A leucine on an exposed helix, with lysine, methionine and phenylalanine nearby, marks the binding site on this ArsR family transcriptional regulator from the Bacillus cereus group.

Target sequence: MSKNFNINLDKYEQSADILSVLGNSTRLYVVHMLINKGPLNVSELWKTMELPQSTVSQHLLKLKMFKLVSWERKANEIYYRVDDPTVIKVIKTLEL

Starting minibinder, 63 residues: MTDEDITEEEFQDFLPILLGDEEELGLSADEVFDFFIEAAGEPEMKAKYRALRERYKKWLAQQ

Co-folded model of the target and the binder:
């Protein structure tokens, strides 16, 4: 067992988080939907995706906390969108 | 809708989502429930998440 290598990986952390969060089929689908059709609220998302509301909300919360989506309150509803150009470029590269 | 209207199956299906969000995201249970309640578009779903929160509080008190 070796402990003699102590590499500083801080500069990779943000990018690794983006990829880790996007590395889930449902979250990838949410992000793709928001890029193409956003801004959308949660009801529009789960109805359009034909997924359970709790499933979409669970993954949307994770996307929000890792700042892969932006949001804006409009009246009594919250609308989500994707603004991060890196996220947009990643999704476009996948050609979904 | 009250916590008594939540079936054991519904609660057990939601509990891993709640506990996972607390652990992975560093959120309190109230913060997770607030998100799900606000994100729900329909009053019936908001009432269900409020009932789930009350069921969770009872479950927590028994741990």
């Amino acid at each position: 067992m070796s402990k003699n290598f102590n590499i500083n990986l801080d500069k990779y952390e943000q990018s690794a988080d983006i990829l880790s969060v996007l590395g889930n089929s449902t979250r990838l689908y949410v992000v793709h939907m928001l890029i193409n059709k956003g801004p959308l609220n949660v009801s529009e998302l789960w109805k359009t995706m034909e997924l359970p509301q709790s499933t979409v909300s669970q993954h949307l919360l994770k996307l929000k906390m890792f700042k892969l989506v932006s949001w804006e309150r409009k009246a009594n509803e919250i609308y989500y969108r994707v603004d991060d150009p890196t996220v947009i470029k990643v999704i476009k590269t996948l050609e979904l | 809708m009250t916590d008594e209207d939540i079936t054991e199956e519904e609660f057990q299906d939601f509990l891993p989502i709640l506990l996972g969000d607390e652990e992975e995201l560093g959120l309190s249970a109230d913060e997770v429930f607030d998100f799900f309640i606000e994100a729900a578009g329909e009053p019936e779903m908001k009432a269900k998440y409020r009932a789930l929160r009350e069921r969770y509080k009872k479950w927590l008190a028994q741990q």

All structures here were modeled, so every effect on binding is a prediction rather than a measurement.

In the starting design, binder Leu25, Leu27 and Phe35 converged on that leucine, target Leu61. Binder Ile17 and Phe36 lay against target Gln58, while binder Glu24 and Glu38 formed salt bridges with target Lys62 and Arg73, respectively. Each variant carried one binder substitution and was compared with the incumbent, the best design up to that point.

A39M was likely detrimental to binding, relative to the starting design. Ala39, in the binder's second helix, had rested against target Val42, and with methionine there the complex could not be modeled reliably. The longer side chain may not have fitted a space suited to a methyl group.

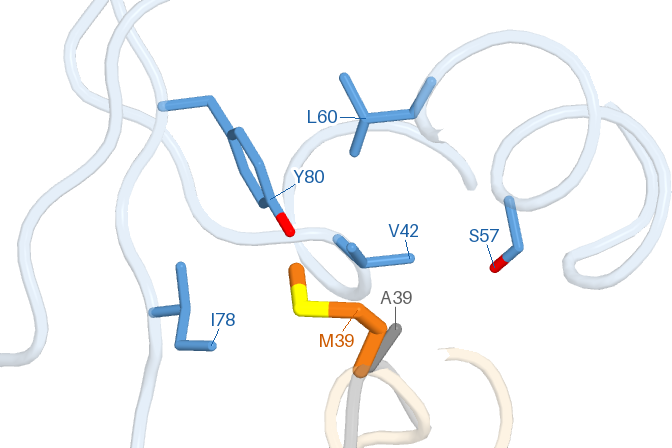
A39M laid onto the earlier design's pose near target Val42, Ser57, Leu60, Ile78 and Tyr80, with the old side chain gray, the new one orange and target residues blue. These views use one predicted model apiece and draw its polar contacts as dashes; the text counts only contacts that most of the models share.

According to the structural model, D21S greatly increased binding, and the variant became the incumbent. Both aspartate and serine at this first-helix position only grazed target Leu61, so no new contact explained the gain. Removing a charge from the edge of a hydrophobic patch may have lowered the cost of shielding it from water.

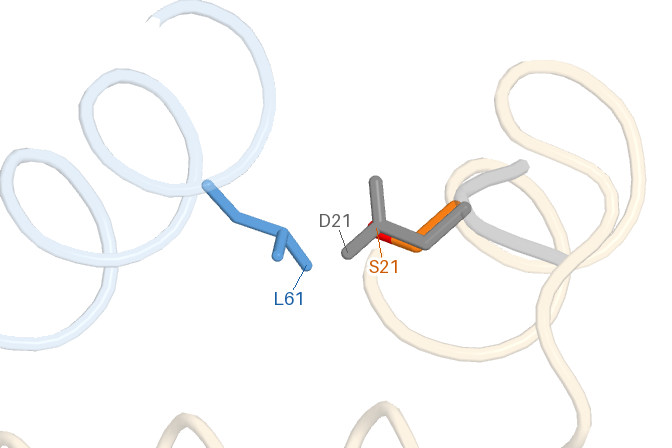
D21S beside target Leu61.

The M45K variant was expected to bind less tightly than the incumbent. Met45, in the third helix, had packed against target Gln53; lysine kept that contact and added a hydrogen bond to it. The bond perhaps failed to repay the cost of partly burying a charge.

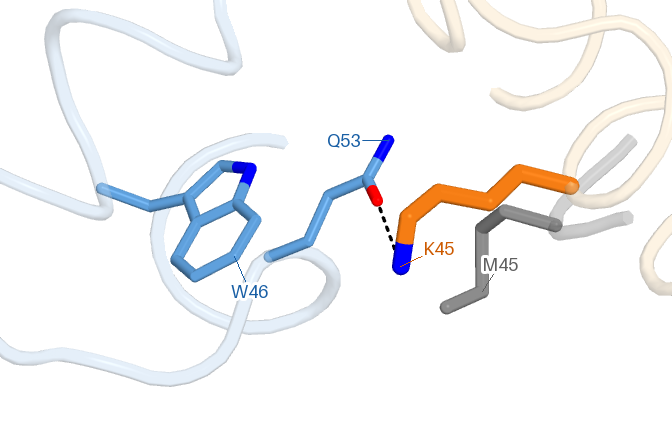
M45K with target Trp46 and Gln53.

The predicted outcome of I17D was a large loss of binding. Ile17, in the first helix, had lain against target Gln58, whereas the aspartate variant had no dependable placement on the target. A short, charged side chain was presumably a poor replacement for isoleucine's nonpolar surface.

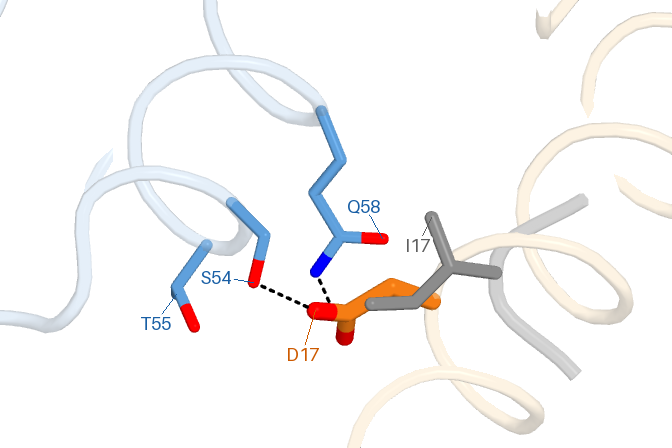
I17D near target Ser54, Thr55 and Gln58.

I17Y was likely unfavorable for binding. Tyrosine preserved the packing on target Gln58 and donated or accepted a hydrogen bond at target Thr55. Its broad ring may nevertheless have fitted less well than the compact, branched isoleucine.

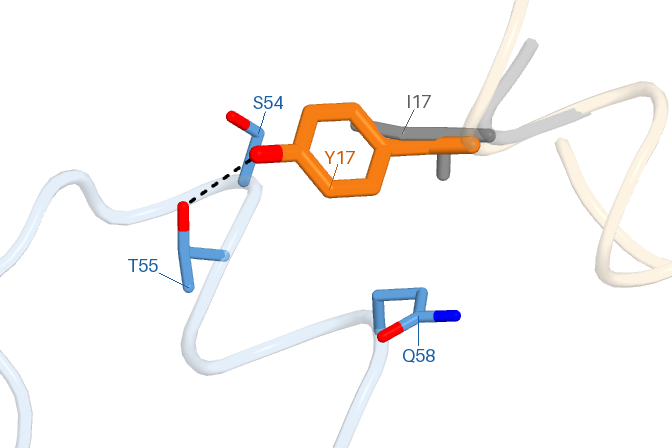
I17Y near target Ser54, Thr55 and Gln58.

In the model, L27F sharply decreased binding. Leu27, in the loop after the first helix, had nestled against target Leu61 and Met65, and the variant's binding geometry was uncertain. Since phenylalanine is also hydrophobic, its size and rigid shape were the probable obstacles.

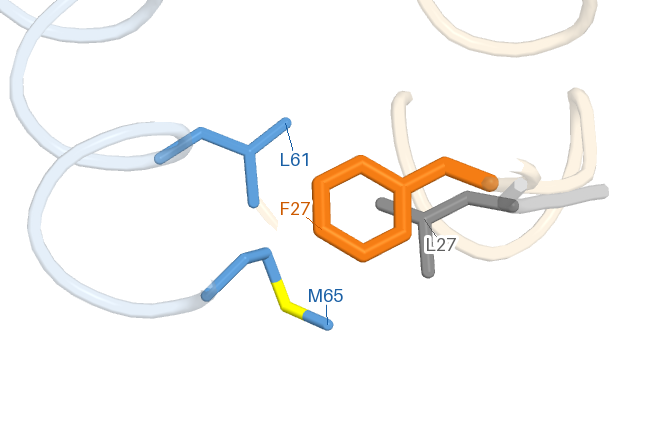
L27F laid onto the earlier design's pose, with target Leu61 and Met65.

The E42S variant was predicted to bind far less tightly than the incumbent. Neither glutamate nor serine at this loop position held a persistent contact with the target, so the contacts left the loss unexplained. Glutamate may have offered a longer-range attraction to nearby target Lys47.

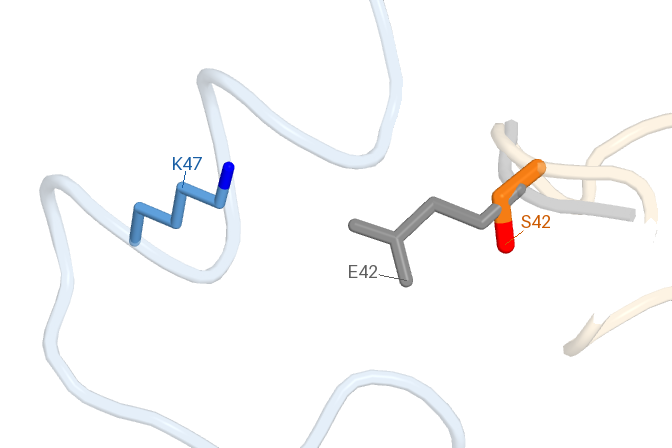
E42S near target Lys47.

The computed outcome of L25E was a severe loss of binding. From the first helix, Leu25 had packed against target Leu61, Lys62, Met65 and Phe66; with glutamate, the model found no convincing arrangement of the complex. A carboxylate was probably too costly to bury in this largely nonpolar patch, even beside a lysine.

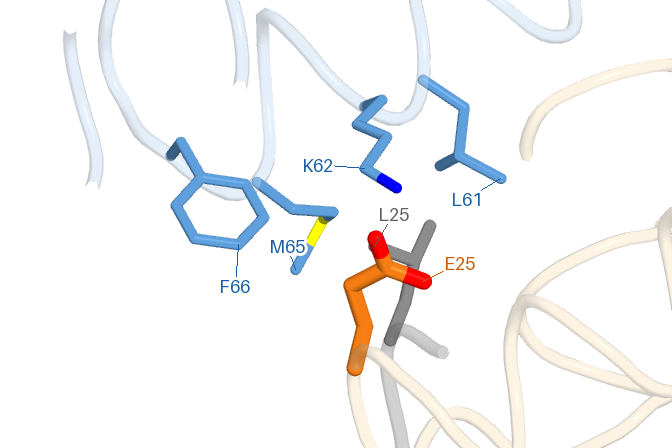
L25E with target Leu61, Lys62, Met65 and Phe66.

E22I was likely beneficial for binding, and it joined D21S in the incumbent. Neither residue at this first-helix position touched the target consistently. Any benefit was presumably indirect, perhaps through the binder's own packing or reduced repulsion among its many acidic residues.

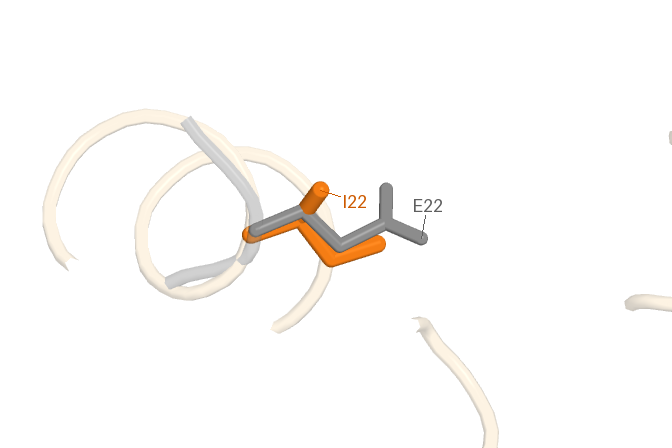
E22I, with no target residue close enough to be drawn.

According to the model, E42K greatly decreased binding. Glu42 now brushed target Lys47, and the substitution put a second positive charge close to that residue. Binder Phe14 and Ile17 gained packing on target Ser54, but this apparently did not offset exchanging attraction for repulsion.

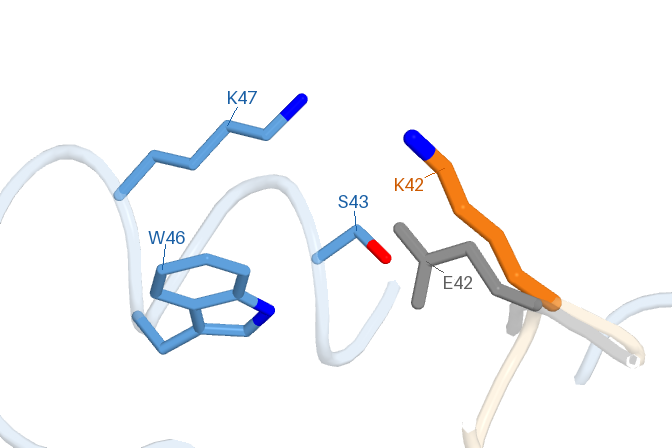
E42K with target Ser43, Trp46 and Lys47.

The S21V variant was expected to bind much less tightly than the incumbent. Ser21 had lightly touched target Gln58 and Leu61, whereas valine packed against Gln58. Elsewhere, binder Glu42 gained a salt bridge to target Lys47, but binder Val32 lost its hold on Leu61. The branched side chain may have wedged the surfaces out of register, suggesting that position 21 needed to be small as well as uncharged.

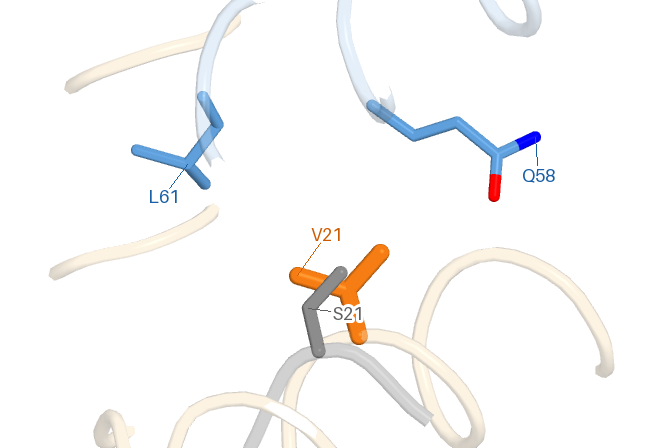
S21V with target Gln58 and Leu61.

The modeled outcome of Y49S was a large loss of binding. Tyr49, in the third helix, had leaned on target Gln53, and the serine variant could not be positioned with confidence. Serine retained a hydroxyl but probably lacked the reach and surface to replace the ring.

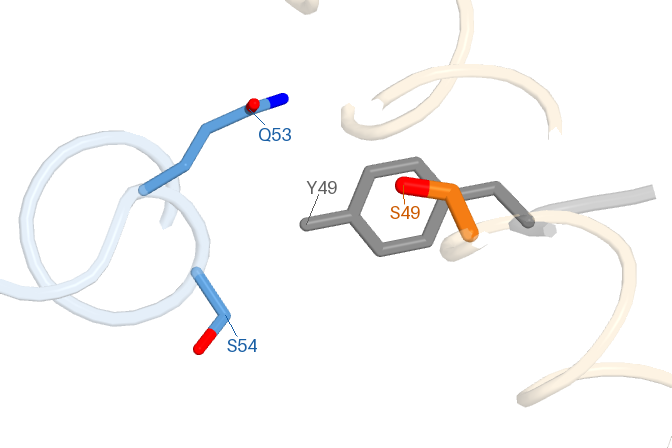
Y49S near target Gln53 and Ser54.

I17H was likely detrimental to binding. Where isoleucine had packed only on target Gln58, histidine also touched Ser54 and Thr55 and hydrogen-bonded to Gln58, while binder Tyr49 gained a hydrogen bond to Ser54. As with tyrosine, extra contacts did not make a better design, perhaps because polar groups must give up water to form them.

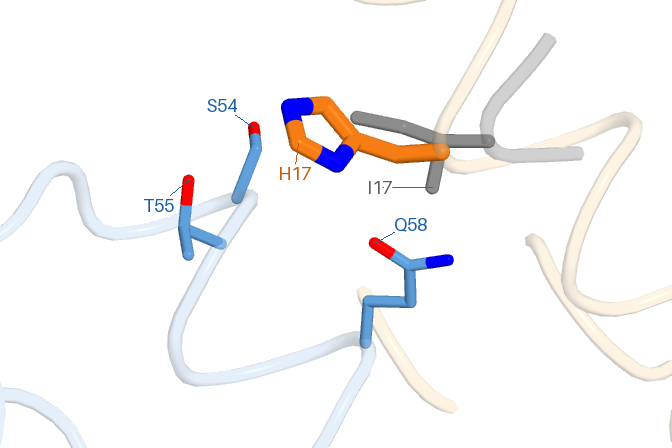
I17H with target Ser54, Thr55 and Gln58.

The structural model indicated that Y49F strongly decreased binding. The ring, now without its hydroxyl, packed on target Ser54 instead of Gln53, and binder Phe14 also came to rest on Ser54. Together with Y49S, this suggested that both ring and hydroxyl were needed to seat the residue against Gln53.

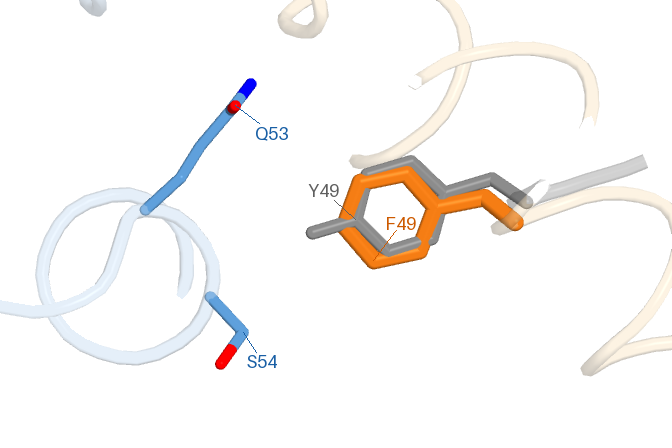
Y49F with target Gln53 and Ser54.

The E42H variant was predicted to bind far more weakly than the incumbent. Glutamate's glancing contact with target Lys47 disappeared, and histidine found no lasting partner. Serine, lysine and histidine all removed the negative charge, which made that charge the likeliest reason for preferring glutamate.

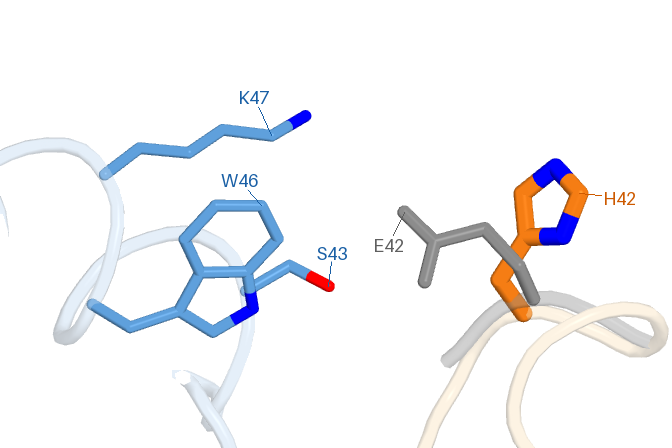
E42H near target Ser43, Trp46 and Lys47.

The predicted outcome of M45Y was a large gain in binding, and the variant became the incumbent. Tyrosine kept methionine's packing on target Gln53 and extended it to Trp46. Binder Glu42 also gained hydrogen bonds to target Ser43 and Trp46, and binder Glu38 gained packing on target Arg73. Unlike lysine, the uncharged ring offered a broad face to the tryptophan, which may have settled the neighboring loop against the target.

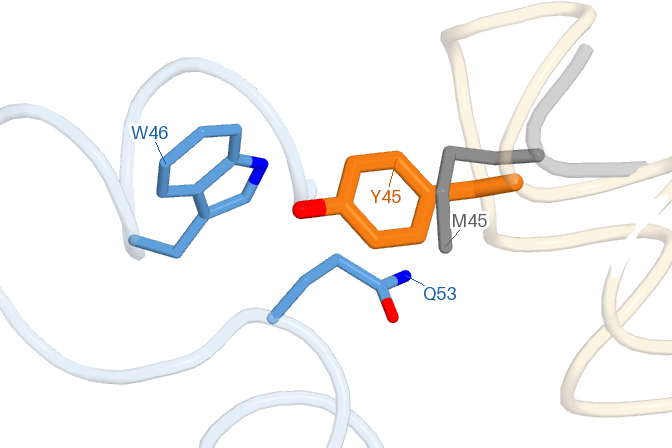
M45Y with target Trp46 and Gln53.

The best design overall combined D21S, E22I and M45Y. It was predicted to bind far better than the starting design, with a confidently modeled interface.

Final sequence: MTDEDITEEEFQDFLPILLGSIEELGLSADEVFDFFIEAAGEPEYKAKYRALRERYKKWLAQQ

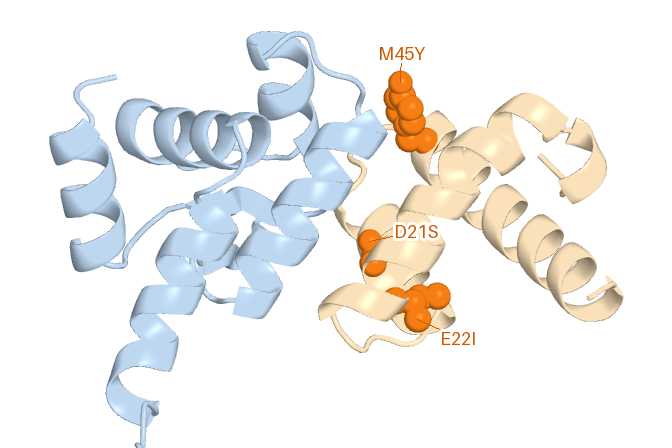
The final complex, with the target pale blue, the binder pale orange and side chains that differ from the start shown as orange spheres.

For this target, the predictions favored a close-fitting hydrophobic center. Binder Leu25, Leu27, Val32 and Phe35 surrounded target Leu61, with the leucines also covering Met65, while binder Ile17 and Phe36 lay against target Gln58. Position 21 did best with a small, neutral serine, position 39 with alanine, and position 22, away from the target, with isoleucine.

At the margins, the models favored tyrosines at binder positions 45 and 49, against target Trp46 and Gln53. Glutamate was preferred at position 42, where it finally paired with target Lys47; the salt bridges of binder Glu24 and Glu38 to target Lys62 and Arg73 were retained but never tested. The predictions argued against charge at binder positions 17, 21, 25 and 45, added bulk at 27 and 39, valine at 21, and loss of the acid at 42 or of either ring or hydroxyl at 49. They also discouraged polar rings at position 17, even when these brought new hydrogen bonds.